# Designing a minibinder against FlgD

The target is the flagellar hook assembly protein FlgD from Clostridia.

Target sequence: MAVNPIGENSSVQSWASREILKKDDFLRLLITQLRQQDPLDPVDNTEFVAQMTQLTSLEELQDMNENLEKLVEIQEILGKQESFFSAAALLGKGVEAKNPETGEEFAGQVRGFYSREGEITLVLDDSEIPASWVYRVGIAEEGEQVQ

Starting binder sequence: SNPNKLKFKFEFIFEGDDEEKFEEFEEEFEESFEELMESGNDSLFSVLYLLLSLLRKYLPDYGIDIMVFKDGNNVDIKVRIYDKDDN

Folding the sequences together gives this model.
């Protein structure tokens, strides 16, 4: 199989200006060496592979850390969006809730909610409570009056 | 026929400086909301999704408070858009 020579743009600056040595770039370099089958210079191919492997592993660890940071960010956004739509799904339903610090209990039909900086407060008949206090959704729903 | 069709009422309060971005949001929201109502895809979830998507598109750097109240088939939605530095 013919392989395009990677080194035709043989500026060292061009090669070094790649901020990340990706796996594709490593494979291209390796293929170029194998295609030339150069009985090569005293630089040990094992040492070259080890040096490239170390660099690639460091880049993979850095990429993994960046991806983890992005995943945390995405989970926060999705969590806020899920809370908002969960509150919307409670509109018109009965709920039971409990203040986890005092044990005070609340029950009522959800008349509305408000979202302020991602924090959801439910508006019941006689009270307003954090949505996180809800532990049970009751049966008193709109349209379920026949049974 | 749709005897349980929801009726929506919106109130927007813009307390920021970028009137052009807010105007762009309002224009696209009104147009897209009308299309949503005409298509019959007029559930509470669809309306709220459209609202949030356009707020994020045009006004991502502002604080957003949303209040949603439902009384029968009437849904009142109030949106306050403000500069986070003033809150």
């Amino acid at each position: 199989m013919a392989v395009n020579p990677i080194g035709e743009n043989s500026s060292v600056q061009s090669w070094a200006s790649r901020e990340i040595l990706k796996k594709d770039d490593f494979l291209r370099l390796l293929i170029t060496q194998l295609r030339q089958q150069d009985p090569l210079d005293p630089v040990d191919n094992t040492e070259f592979v080890a040096q490239m492997t170390q660099l690639t592993s460091l880049e993979e660890l850095q990429d993994m850390n960046e991806n983890l940071e992005k995943l945390v960010e995405i989970q926060e956004i999705l969590g806020k969006q899920e809370s908002f739509f969960s509150a919307a799904a409670l509109l018109g339903k009965g709920v039971e809730a409990k203040n986890p610090e005092t044990g005070e209990e609340f029950a009522g039909q959800v008349r509305g909610f408000y979202s302020r900086e991602g924090e959801i407060t439910l508006v019941l008949d006689d009270s307003e409570i954090p949505a996180s206090w809800v532990y049970r959704v009751g049966i008193a729903e709109e349209g379920e009056q026949v049974q | 026929s749709n005897p349980n069709k929801l009726k929506f009422k919106f109130e927007f309060i813009f307390e920021g400086d970028d009137e052009e971005k807010f105007e762009e949001f309002e224009e696209e929201f009104e147009e897209s909301f009308e299309e949503l109502m005409e298509s019959g895809n007029d559930s509470l979830f669809s309306v709220l999704y459209l609202l949030l998507s356009l707020l994020r598109k045009y006004l991502p750097d502002y604080g957003i408070d949303i209040m949603v109240f439902k009384d029968g088939n009437n849904v009142d939605i109030k949106v306050r858009i403000y500069d986070k530095d003033d809150n």

Every structure and binding outcome here comes from computation rather than experiment.

## The binder's second helix and neighbouring strand

Problem 1: Is the combination L44I, L48K, L52F and F69S predicted to improve the starting binder's affinity?

Solution: No, predicted affinity falls sharply, and the starting design remains the baseline, the best so far. No reliable complex emerges. In the baseline, binder Leu48 and Leu52 rest on target Phe84 and Phe85, so a charged lysine there is one plausible culprit.

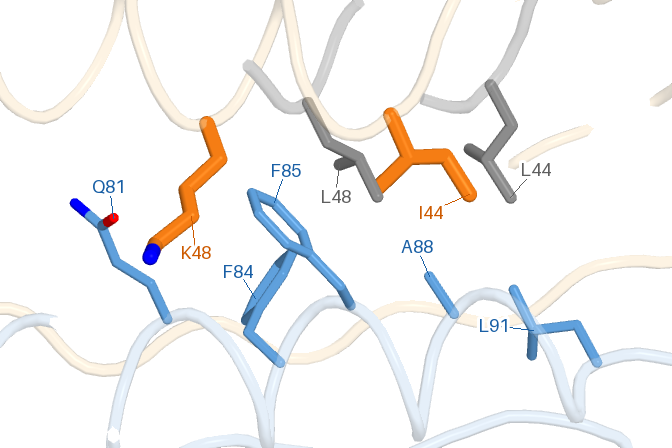
L48K and L44I are shown with old side chains gray, new ones orange, and target residues, including Phe84, Phe85 and Leu91, blue. These views use one predicted model apiece and draw its polar contacts as dashes; only those that persist from model to model count as bonds in the text.

Problem 2: With L44A and Y49F, does the modelled binder become less sticky?

Solution: Yes, it is predicted to be far less sticky, with no dependable placement. Binder Leu44 only grazes target Ala88 and Leu91 in the baseline, while binder Tyr49 lies against target Phe85. These contacts do not explain so large a loss.

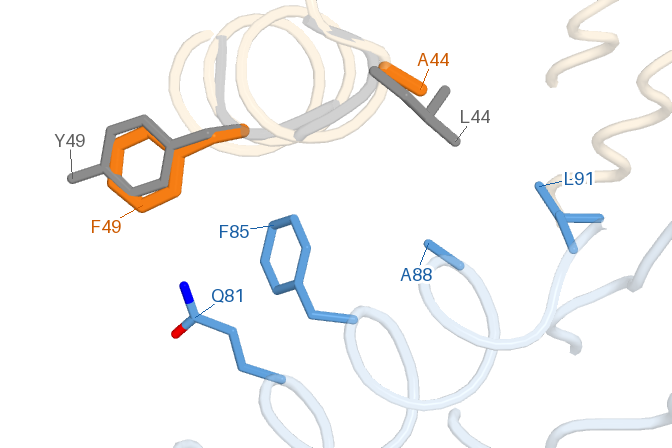
Y49F and L44A are overlaid on the baseline pose near target Phe85, Ala88 and Leu91.

Problem 3: What do F45V and L48W do to predicted affinity?

Solution: They lower it greatly. Binder position 45 switches from target Ala89 to Phe85, and binder Trp48 meets target Gln81 and Phe84. Binder Leu52 loses both target phenylalanines, perhaps because the bulky tryptophan disturbs how the helices fit.

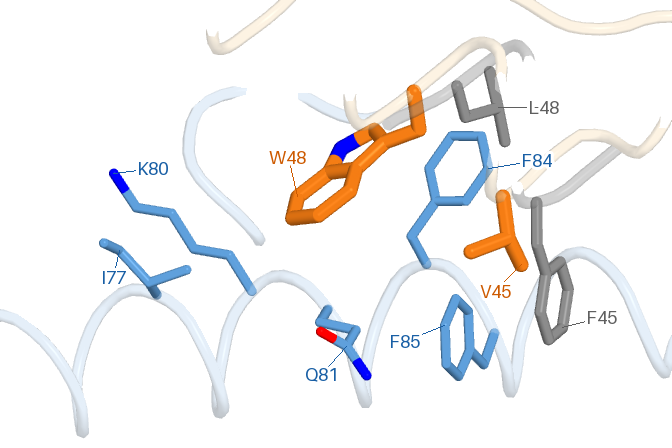
L48W and F45V appear near target Gln81, Phe84 and Phe85, with the old binder overlaid on the new pose.

Problem 4: Are R56Q and M67L expected to enhance or reduce affinity?

Solution: Neither is expected, so the baseline stays. Binder position 56 gives up a faint contact with target Gln81. On the binder's second strand, Leu67 replaces methionine against target Tyr114, apparently an even hydrophobic exchange.

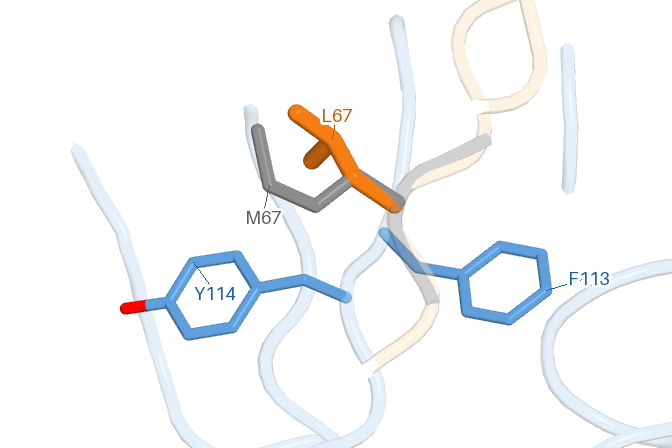
M67L is shown beside target Phe113 and Tyr114.

Problem 5: Are L52H and F69T a gain-of-affinity pair in the prediction?

Solution: No, they reduce predicted affinity. Binder His52 keeps target Phe85 but trades Phe84 for Gln81. Binder Phe69 covers target Gly112 and Val123, whereas threonine only brushes target Arg111 and Gly112. Thinner hydrophobic packing may contribute.

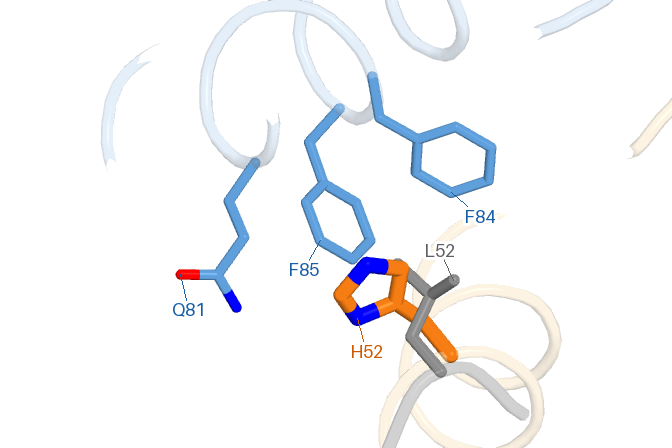
L52H is shown with target Gln81, Phe84 and Phe85.

## The strand pairing and the aromatic patch

Problem 6: With V68D and G72N, is the binder predicted to become less sticky?

Solution: Yes, much less, and no credible bound pose is found. In the baseline, binder Val68 shares a backbone hydrogen bond with target Phe113 and packs against it, a setting probably hostile to a charged aspartate. Binder Gly72, in a loop, merely skims target Glu142.

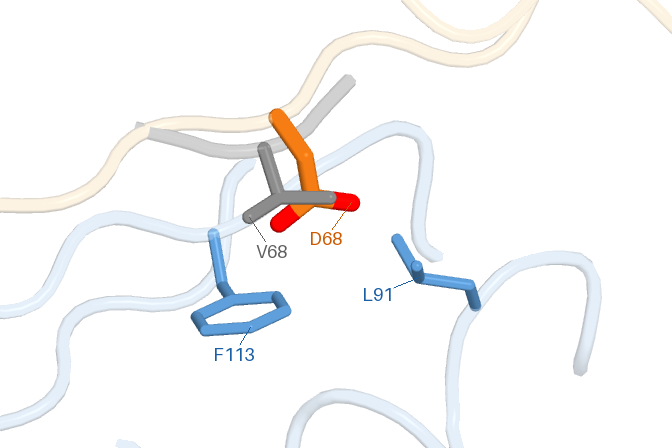
V68D is overlaid on the baseline pose beside target Leu91 and Phe113.

Problem 7: What do K70I and Y82N do to computed affinity?

Solution: Nothing meaningful, and neither is kept. Binder position 70 loses its salt bridge to target Glu142 but retains packing with target Leu91 and a backbone hydrogen bond to target Arg111. Position 82, on the binder's third strand, loses its hydrogen bond to target Glu117. Both polar side-chain links seem dispensable.

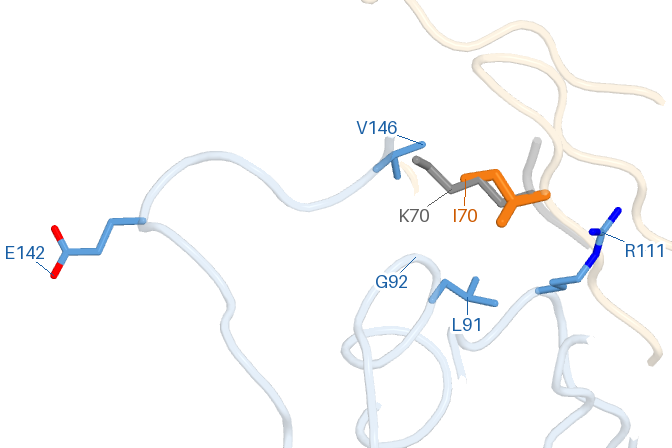
K70I is shown near target Leu91, Arg111 and Glu142.

Problem 8: Are F45Y and L48V expected to be affinity-enhancing or affinity-reducing?

Solution: They are expected to be strongly reducing. Binder Tyr45 moves to target Phe85, while binder Val48 keeps only target Phe84. Binder Arg56 gains target Ile77, but binder Leu52 loses both target phenylalanines. Valine, short and poorly suited to helices, may weaken this face.

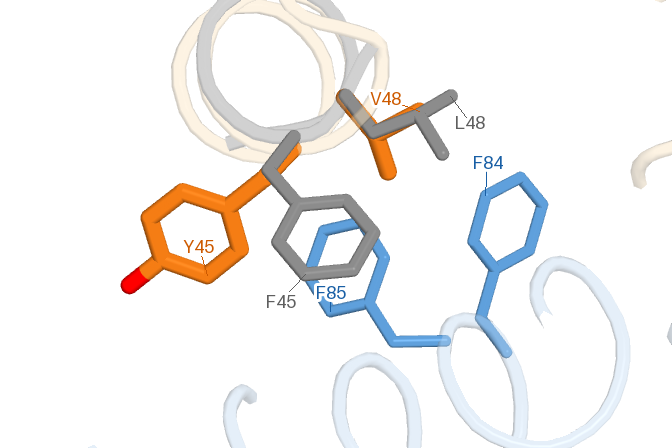
L48V and F45Y appear by target Phe84 and Phe85, with the old binder overlaid on the new pose.

Problem 9: Do I66L, V68A, F69Y and Y82F bring a predicted gain in affinity?

Solution: No, they bring a large predicted loss. The edited second-strand residues keep their partners, and binder Leu66 adds target Phe113. However, the binder shifts, gaining target Ala88 and Gln81 through its helix while losing its links to target Arg116 and Glu117. Backbone pairing alone appears insufficient to hold it in place.

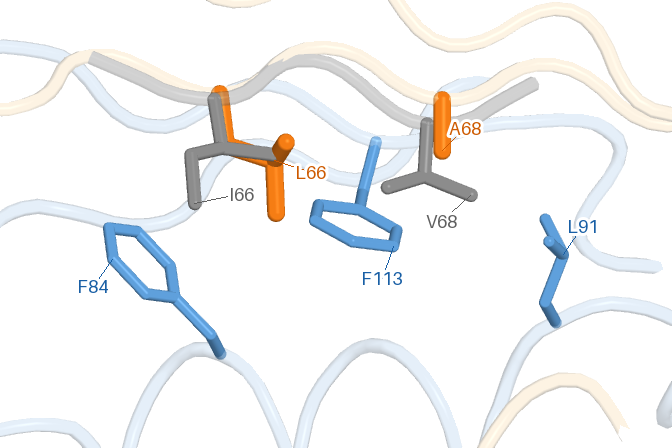
I66L and V68A appear by target Phe84, Leu91 and Phe113, with the old binder overlaid on the new pose.

Problem 10: With V68F and G72N, does the modelled binder lose stickiness?

Solution: Yes, the predicted loss is severe, and no trustworthy complex forms. Phenylalanine keeps binder position 68 hydrophobic but may be too large beside target Phe113. Since G72N is also present, as in step 6, its share cannot be separated.

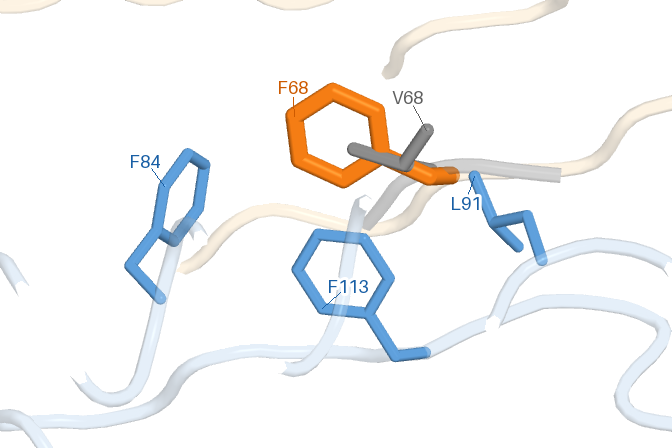
V68F is overlaid on the baseline pose among target Phe84, Leu91 and Phe113.

Problem 11: What do L52Q, I66V, V68P and R80S do to predicted affinity?

Solution: They lower it steeply. Binder Pro68 still hydrogen-bonds to target Phe113 and adds target Leu91, but binder Val66 loses the backbone bond to target Ser115. Binder Gln52 loses target Phe85, and binder position 80 has no lasting contact either way. Proline, lacking an amide hydrogen, may distort the strand pairing.

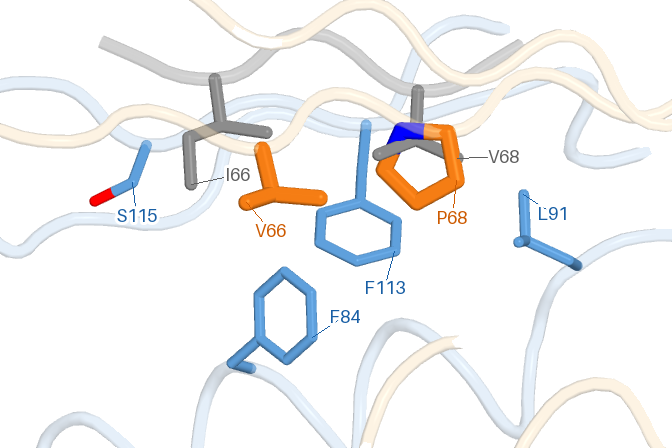
V68P and I66V are shown with target Phe84, Leu91, Phe113 and Ser115.

Problem 12: Are L52Q, R56N, F69V and K70A expected to enhance or reduce affinity?

Solution: Expected affinity is about the same, and the baseline stands. Binder Gln52 keeps only target Phe84, binder Asn56 stays marginal, and binder Val69 loses target Val123. Binder Ala70 retains just its backbone bond to target Arg111. These positions evidently tolerate some lost packing, so L52Q alone is unlikely to explain step 11.

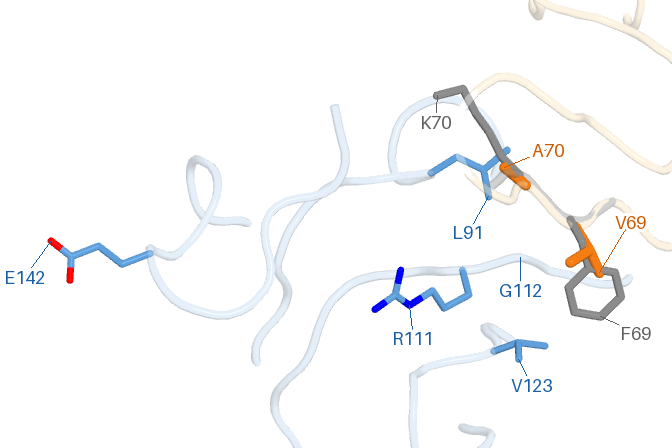
K70A and F69V are shown near target Leu91, Arg111, Gly112 and Val123.

## The helical face and the ends of the strand

Problem 13: Are L48F and M69-for-Phe, written F69M, a predicted gain-of-affinity pair?

Solution: Yes, predicted affinity improves, and both edits enter the baseline. Binder Phe48 meets target Phe84 and Ala88, where leucine meets Phe84 and Phe85. Binder Met69 lies along target Arg111 and Val123. The binder's Tyr49 gains target Ile77, its Leu52 gains target Gln81, and its Arg56 forms a salt bridge with target Glu76, though its Tyr82 hydrogen bond goes. A ring at binder position 48 may suit the aromatic patch, but neither edit is tested alone.

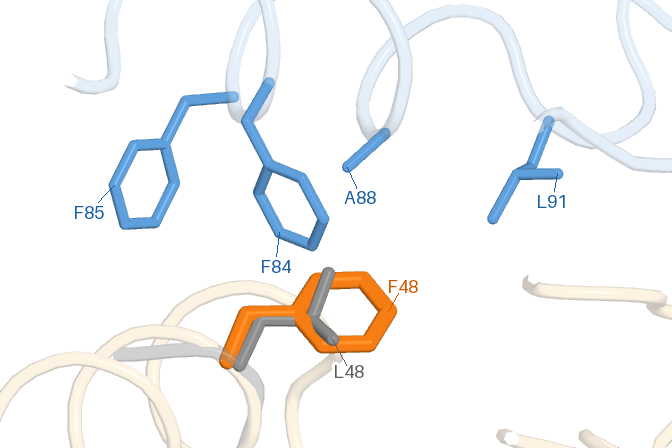
L48F appears by target Phe84, Phe85 and Ala88, with the old binder overlaid on the new pose.

Problem 14: With Y49E, D65S, M67I and M69R, is the binder predicted to become less sticky?

Solution: Yes, far less, and its placement becomes uncertain. In the baseline, binder Tyr49 contacts target Ile77 and Phe85, while the edited strand positions meet target Arg116, Tyr114, Arg111 and Val123. Glutamate against hydrophobic residues, or arginine beside target Arg111, could each be costly.

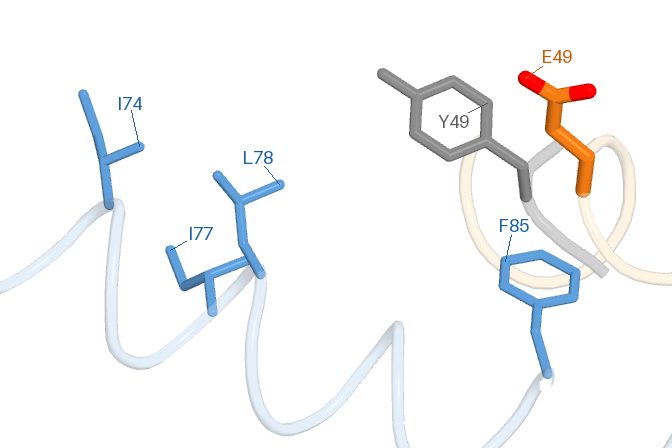
Y49E is shown near target Ile74, Ile77, Leu78 and Phe85.

Problem 15: What do R56Q, I66L, K70V and Y82L do to computed affinity?

Solution: They lower it greatly. Binder Gln56 loses the salt bridge to target Glu76, while binder positions 70 and 82 change little in their contacts. Binder Leu66 adds target Phe113 and the pose shifts, as in step 9. That recurrence suggests isoleucine's shape matters, without proving it.

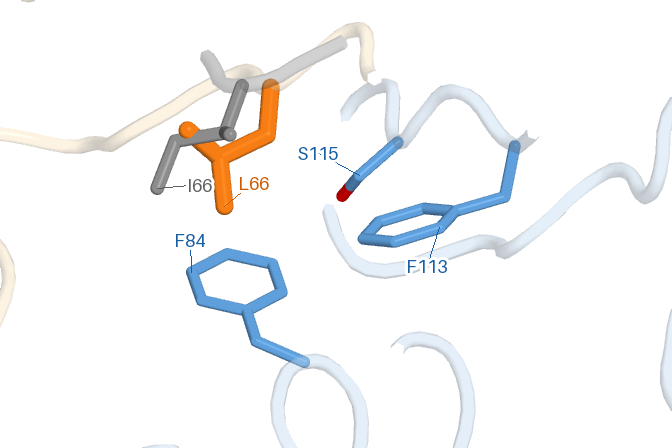
I66L is shown with target Phe84, Phe113 and Ser115.

Problem 16: Are F45K, F48L, L52N and I64V expected to be affinity-enhancing or affinity-reducing?

Solution: They are expected to be neither, and none is carried forward. Binder Lys45 keeps target Phe85 and binder Leu48 keeps target Phe84, while binder Asn52 and Val64 make only glancing contacts. The salt bridge to target Glu76 goes. Binder Met69 gains target Gly112 and binder Tyr82 regains its hydrogen bond, which may compensate.

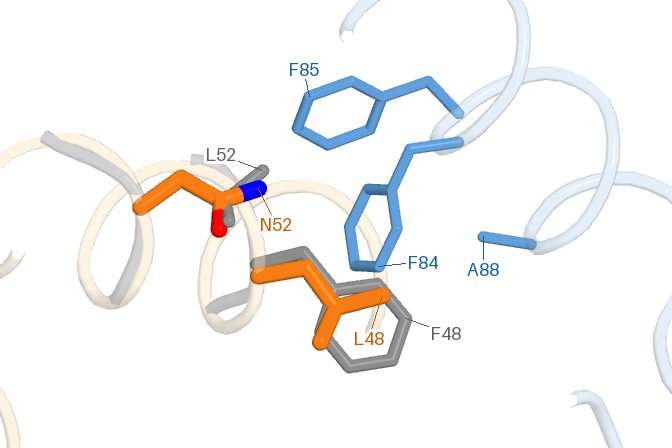
F48L and L52N appear by target Phe84, Phe85 and Ala88, with the old binder overlaid on the new pose.

Problem 17: Do F48M and Y49M give a gain in predicted affinity?

Solution: No, it drops sharply. Binder Met48 keeps target Phe84 but loses Ala88, and binder Met49 reaches target Ile74 instead of Ile77 and Phe85. The pose moves, and binder Leu52 also loses target Phe85. Flexible methionines may position the helix less well than rings do.

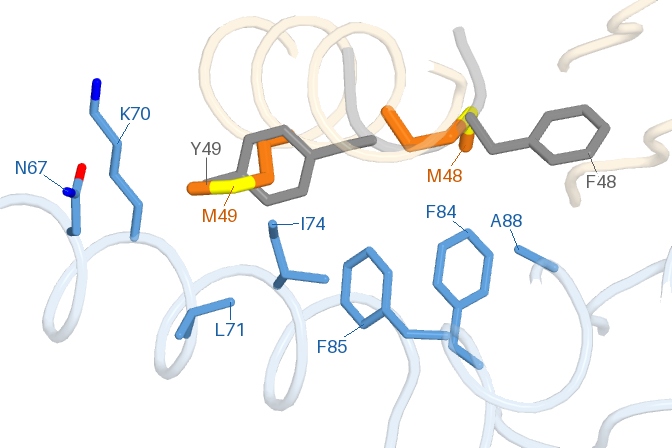
Y49M and F48M are shown with target Ile74, Phe84, Phe85 and Ala88.

Problem 18: With L44K, F45H, M67L and K70Q, does the modelled binder become less sticky?

Solution: No, it is predicted to be stickier, and all four edits are kept. Binder Lys44 and Gln70 give up packing with target Leu91, though the backbone bond to target Arg111 survives. Binder His45 keeps target Phe85 but loses Leu78, and binder Leu67 stays on target Tyr114. The helix loses several contacts, including the salt bridge, yet binder Phe48 now reaches target Phe85 too. Better seating of that ring may explain the gain, which cannot be assigned to one edit.

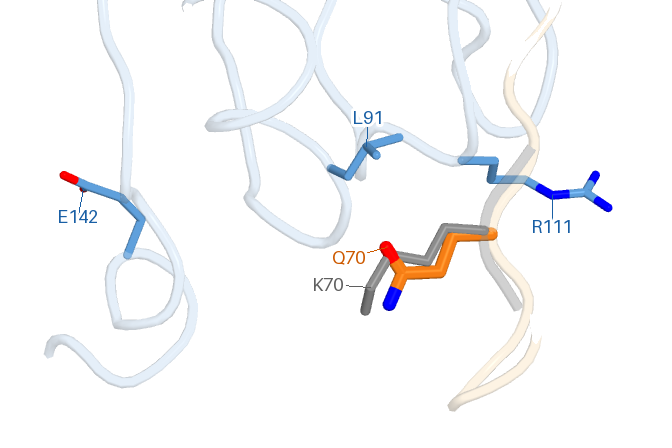
K70Q is shown near target Leu91, Arg111 and Glu142.

## The whole interface

The best design comes from step 18. It carries L44K, F45H, L48F, M67L, F69M and K70Q and is predicted to bind better than the start.

Final binder sequence: SNPNKLKFKFEFIFEGDDEEKFEEFEEEFEESFEELMESGNDSKHSVFYLLLSLLRKYLPDYGIDILVMQDGNNVDIKVRIYDKDDN

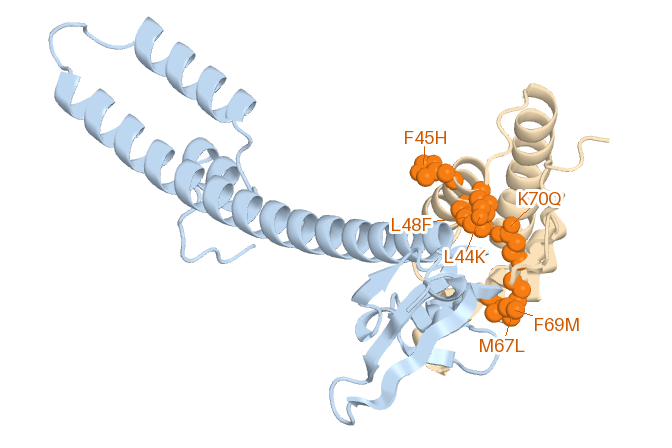
The final complex shows the target in pale blue and the binder in pale orange, with side chains that differ from the start as orange spheres.

The predictions favor a binder strand whose positions 66, 68 and 70 pair through the backbone with target Ser115, Phe113 and Arg111. They favor keeping the branched hydrophobic Ile66 and Val68 of the binder, since every variant replacing either fares far worse, although always alongside other edits. Leucine or methionine suits binder position 67 against target Tyr114, and methionine serves at binder position 69 against target Arg111 and Val123.

On the binder's helix, the predictions favor covering target Phe84 and Phe85 with phenylalanine or leucine at 48 and tyrosine at 49. Binder Leu52 completes that patch, though some combinations tolerate a polar replacement. Binder positions 44, 45 and 70 accept polar side chains, and the peripheral salt bridges appear optional.

The predictions disfavor designs that put a charge at binder positions 48, 49 or 68, put tryptophan, valine or methionine at 48, remove Tyr49, or reshape the side chains at 66 and 68.